# A nanobody against an AsnC/Lrp ligand-binding domain

Our target is a Rhizobiaceae protein containing the ligand-binding domain of the AsnC/Lrp transcription regulators. The site combines a helical face, a neighboring strand and the loop between them.

Here is the target, possibly one domain of the full protein: MKPIFVQLQCAPGKTYEVADEIYRKEIVSEMYSTSGDYDLLLKVYVEEGQDIGKFINDNIATVPGISRSLTTLTFNAF

And here is our starting nanobody: QVQLQESGGGLVQPGGSLRLSCAASGFTFSNVVMYWVRQAPGEGREWVSVISSDGGIIYYADSVKGRFTIARDNVKNTLYLLMDSLKSDDTAVYYCAADDSDKDTYGFESHWGQGTQVTVSS

Numbering runs sequentially along each chain and follows no antibody scheme. All structures and binding effects here are computed rather than measured, and may be mistaken.

At the outset, the binder's CDR1 and CDR2 meet the helix and loop, while CDR3 runs along the strand, target Ser67 to Thr71. Each mutant is made from the best design so far, which I call the template.

## 1. K103Y

What K103Y produces, in the prediction, is essentially unaltered binding. Neither lysine nor tyrosine at this CDR3 position keeps a lasting contact with the target, so there is little to lose or gain. We keep the starting template.

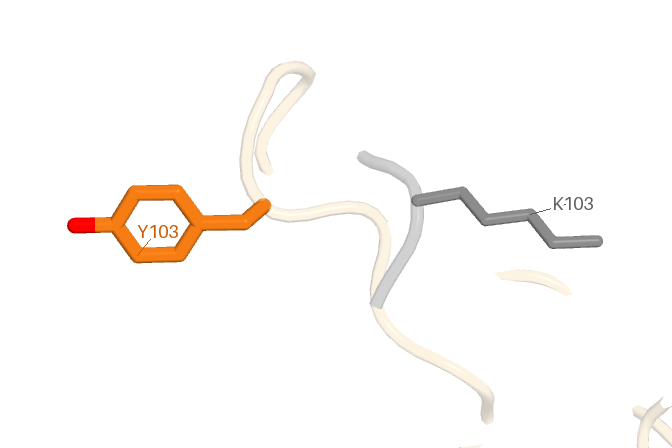
K103Y has no target residue near enough to draw; in these close-ups, old side chains are gray, new ones orange and target residues blue. Dashes in these pictures mark polar contacts in a single prediction; some don't hold up in repeat predictions, and the text doesn't count them.

## 2. F108Q + S110H

F108Q + S110H seems to diminish predicted affinity. In the template's CDR3, Phe108 rests against target Ile56, Ile60, Ala61, Ile66 and Ser69, while Ser110 hydrogen-bonds to the backbone of target Ile66 and Ser67.

The mutant cannot be placed reliably. Glutamine may suit that greasy patch poorly, or histidine may crowd the strand, but this pair cannot tell us which.

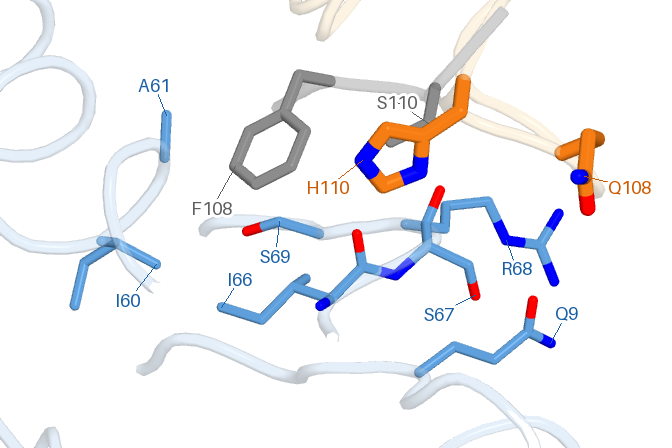
F108Q + S110H is shown with target Ile60, Ala61 and Ile66 through Ser69.

## 3. F108G

Now, when it comes to F108G, modelled binding gets worse, and no dependable pose emerges. Glycine could in principle keep Phe108's backbone hydrogen bond to target Ser69, but it has no side chain to cover the isoleucines. I infer that the ring's packing matters, though added loop flexibility may also hurt.

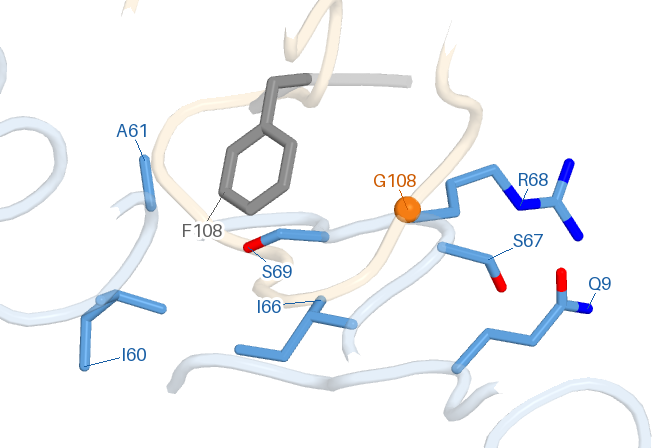
F108G is shown with target Ile60, Ala61 and Ile66 through Ser69.

## 4. V33D

I flag V33D as probably looser than the template, going by the prediction. Val33, in CDR1, lies against target Asn57, Ala61 and Thr62. Where the aspartate would sit is uncertain, but burying a charge there would probably cost hydration with no positive partner to compensate.

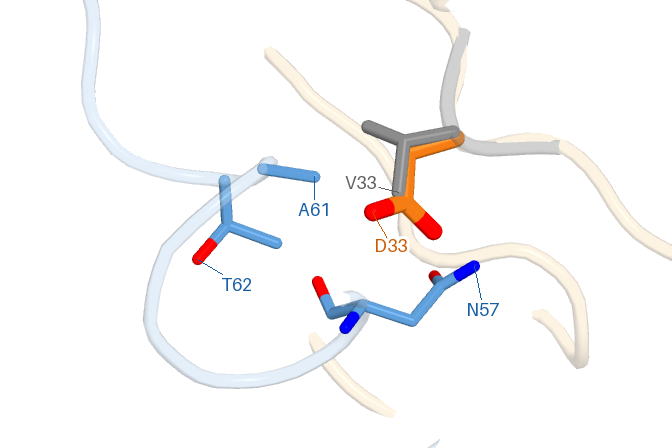
V33D appears beside target Asn57, Ala61 and Thr62.

## 5. S110T

For S110T, the computed effect is about neutral for binding. Threonine retains a hydroxyl and repeats serine's hydrogen bonds to target Ile66 and Ser67. Elsewhere, binder Tyr35 gains a hydrogen bond to the backbone of target Ala61, and binder Tyr106 reaches target Gly53. These bring no clear advantage, and the template stays.

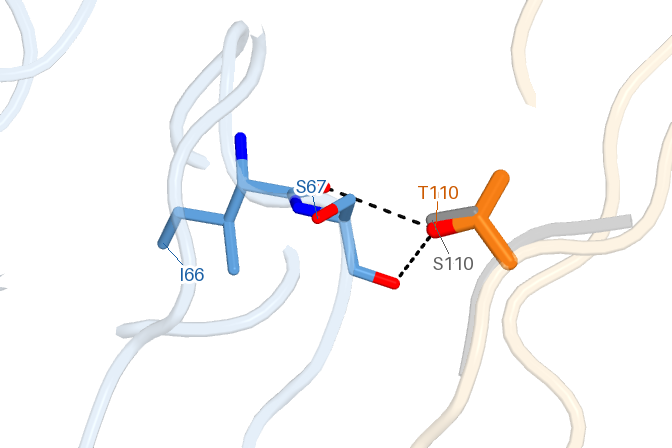
S110T appears beside target Ile66 and Ser67.

## 6. V33Y + S110T

The predicted binding call for V33Y + S110T is a loss, with no trustworthy pose. Since S110T alone is tolerated, suspicion falls on Tyr33. Its ring may be too large for the space valine occupies against target Asn57, Ala61 and Thr62.

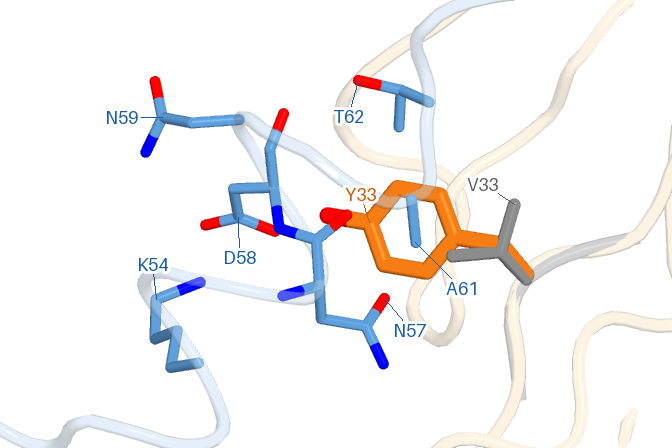
V33Y is shown among target Lys54, Asn57, Asp58, Asn59, Ala61 and Thr62.

## 7. S101F

What S101F produces is tighter predicted binding. Ser101 in CDR3 has no persistent partner, whereas phenylalanine settles against Gly53, Ile56 and Asn57 on the target helix. Glycine leaves a helix surface open, which plausibly lets the ring lie close and reach the neighboring isoleucine. This mutant becomes the template.

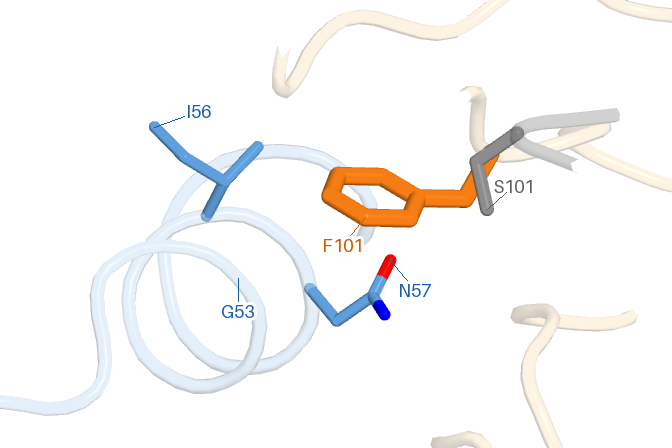
S101F is shown with target Gly53, Ile56 and Asn57.

## 8. S110E

S110E seems to lower computed affinity. Serine sits close to the backbone of target Ile66 and Ser67, and the glutamate mutant has no well-defined placement. With threonine tolerated, my reading is that this spot suits a small hydroxyl side chain better than a long, charged one.

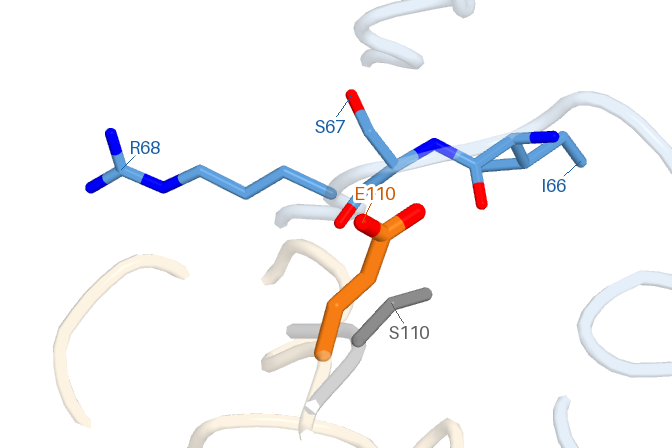
S110E appears with target Ile66, Ser67 and Arg68.

## 9. Y106V + F108L

When it comes to Y106V + F108L, predicted binding gets much worse. The template's Tyr106 spans target Ile52, Gly53, Thr71 and Leu73, while its Phe108 covers the patch between helix and strand.

Both replacements are hydrophobic but smaller, suggesting that greasiness without reach is insufficient. The new contacts are uncertain, and we cannot divide the blame.

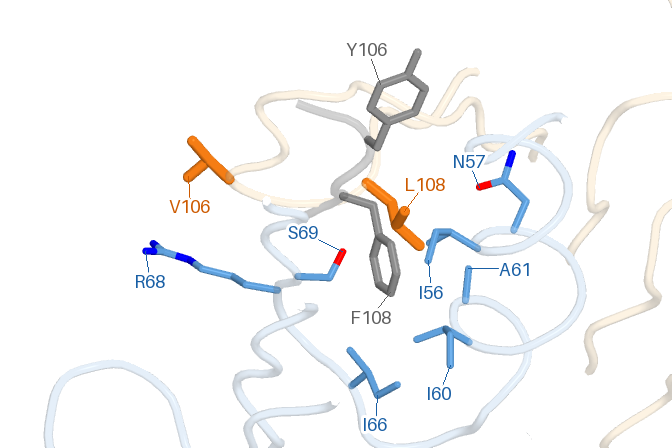
Y106V + F108L is shown with target residues including Ile56, Ile60, Ile66 and Ser69.

## 10. D54M + Y106R

I flag D54M + Y106R as likely far looser than the template in the modelling. Methionine removes the charge behind a CDR2 salt bridge to target Lys54. Arginine puts a charge where tyrosine meets target Ile52 and Leu73. Either could hurt, and there is no reliable complex to inspect.

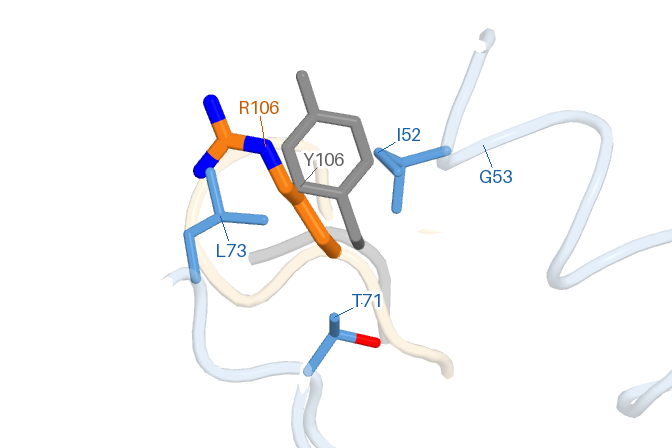
Y106R appears with target Ile52, Gly53, Thr71 and Leu73.

## 11. V33Q

For V33Q, the expected effect is strongly unfavorable for binding, and the pose is unresolved. Glutamine is uncharged, so charge alone cannot explain this position. Taken with aspartate and tyrosine, it suggests that the surface around target Ala61 and Thr62 prefers something compact and nonpolar.

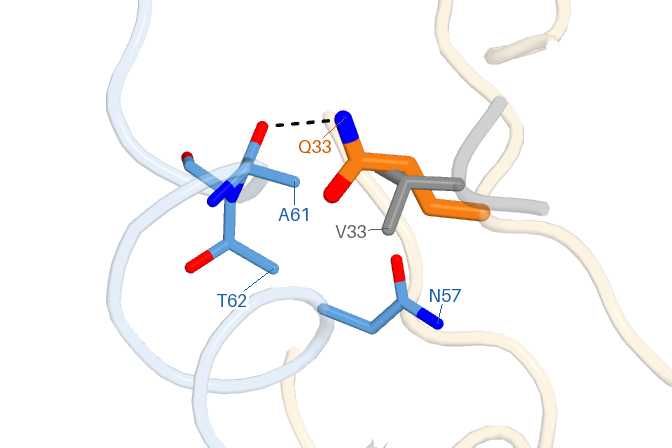
V33Q is shown beside target Asn57, Ala61 and Thr62.

## 12. F108G + E109A

The computed binding call for F108G + E109A is a large loss. Binder Glu109 only grazes target Ser67 and Arg68 in this template, whereas Phe108 is extensively packed. We get no credible pose, but since F108G already fares poorly alone, the missing ring is the likelier cause.

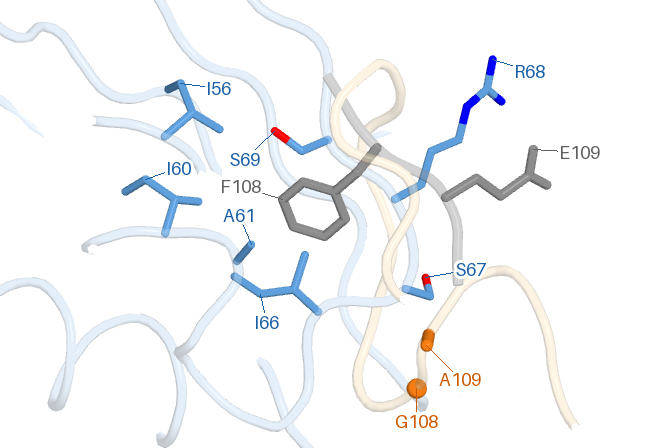
F108G + E109A appears with target Ile56, Ile60, Ala61 and Ile66 through Ser69.

## 13. K103Y + G107D

What K103Y + G107D produces is tighter modelled binding. Where lysine has no stable contact, Tyr103 lies on target Gly53 and hydrogen-bonds to target Asn57. Where glycine merely skims the strand, Asp107 leans on target Leu70 and hydrogen-bonds to the backbone of target Thr71. Binder Tyr106 also picks up target Ile56.

Recall that K103Y alone is neutral on the starting template. The gain might come from Asp107, or from a tyrosine that engages once Phe101 or Asp107 is present. Both replacements go forward.

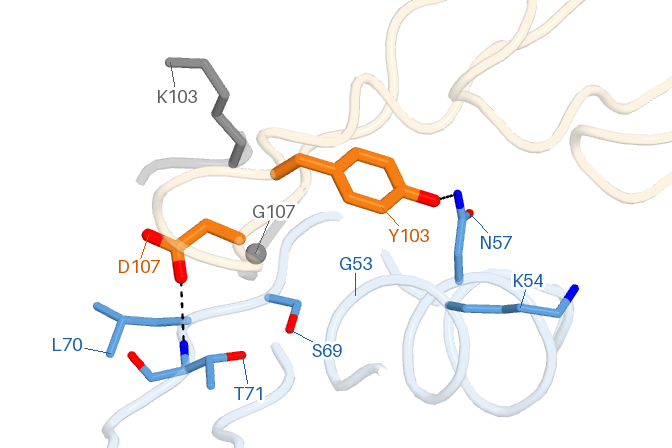
K103Y + G107D is shown with target Gly53, Lys54, Asn57 and Ser69 through Thr71.

## 14. S53D

S53D seems to enhance predicted affinity greatly. The CDR2 serine only brushes target Asn57, but aspartate forms a salt bridge with target Lys54, apparently outweighing repulsion from nearby target Asp58.

The wider interface shifts too, which may contribute. Framework Trp47 of the binder gains contact with target Ala11, Lys14 and Gly65. Hydrogen bonds disappear from binder Tyr59 to target Lys25, and from binder Ser110 to target Ile66. This is our new template.

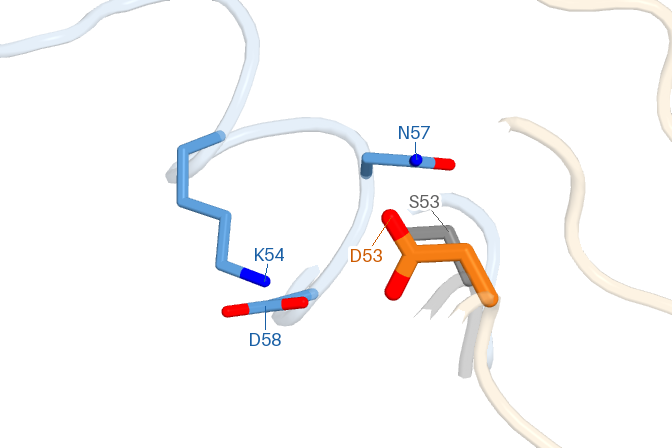
S53D appears with target Lys54, Asn57 and Asp58.

## 15. D99N + D107N

Now, with D99N + D107N, computed binding gets better. In CDR3, Asp99 hardly reaches target Ala61 and Ile66, whereas Asn99 hydrogen-bonds to that alanine's backbone. Asn107 keeps aspartate's contacts and adds target Ser69, although binder Tyr106 loses target Ile56.

Amides can donate hydrogen bonds and cost less to bury than carboxylates, which could help at either position. We carry the pair forward.

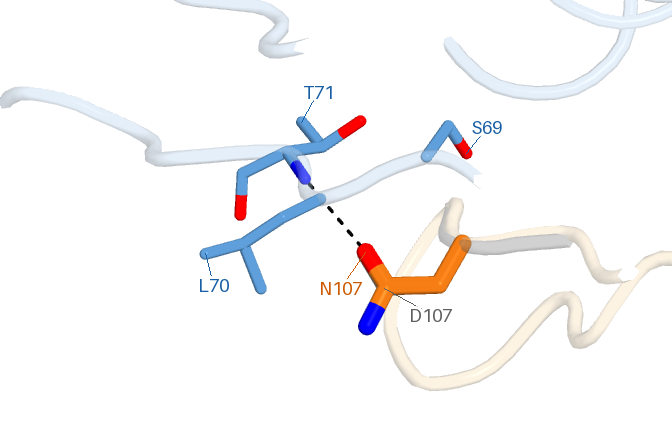
D107N is shown beside target Ser69, Leu70 and Thr71.

## 16. T105L + E109N

I flag T105L + E109N as probably looser than the template, by prediction. Binder position 105 still only grazes target Thr71, and position 109 still rests on target Arg68. Elsewhere, binder Phe108 trades target Ile56 for Arg68, and binder Asp53 gains a hydrogen bond to target Asn57. Lost hydrophobic packing might matter, but the contacts do not clearly explain this result. The template stays.

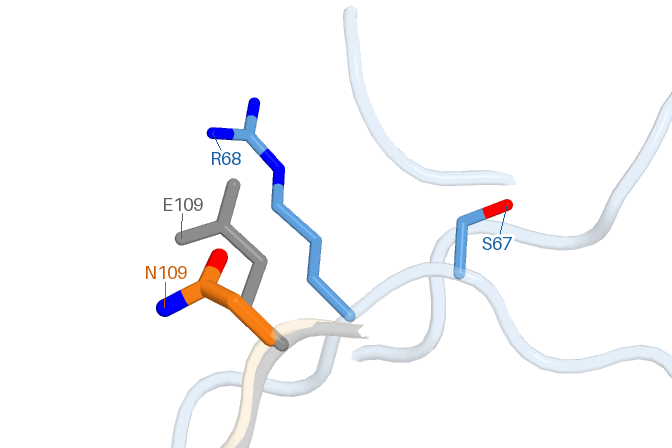
E109N appears beside target Ser67 and Arg68.

## What this target wants

The best design overall is mutant 15, which carries S53D + D99N + S101F + K103Y + G107N and is predicted to bind far better than the start.

Its sequence is: QVQLQESGGGLVQPGGSLRLSCAASGFTFSNVVMYWVRQAPGEGREWVSVISDDGGIIYYADSVKGRFTIARDNVKNTLYLLMDSLKSDDTAVYYCAANDFDYDTYNFESHWGQGTQVTVSS

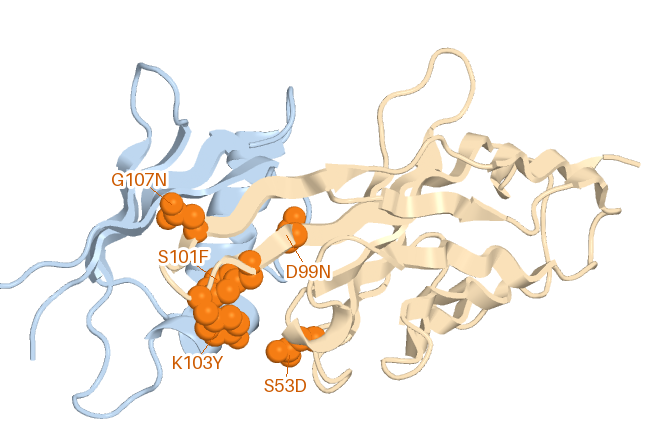
The whole final complex shows the target in pale blue, the binder in pale orange and the side chains that differ from the start as orange spheres.

The predictions favor an aromatic CDR3: Phe108 on the hydrophobic patch, Tyr106 spanning helix and strand, and Phe101 against the helix. They also favor Tyr103 with amides at binder positions 99 and 107, though those gains come only from paired replacements. In CDR2, they favor acidic side chains facing target Lys54, with the clearest evidence for binder Asp53 and a salt bridge from Asp54 alongside it.

Elsewhere they favor small residues: valine at binder position 33, and serine or threonine at 110. They argue against polar or bulky residues at 33, a long charged side chain at 110, and removing the aromatic rings, above all that of Phe108.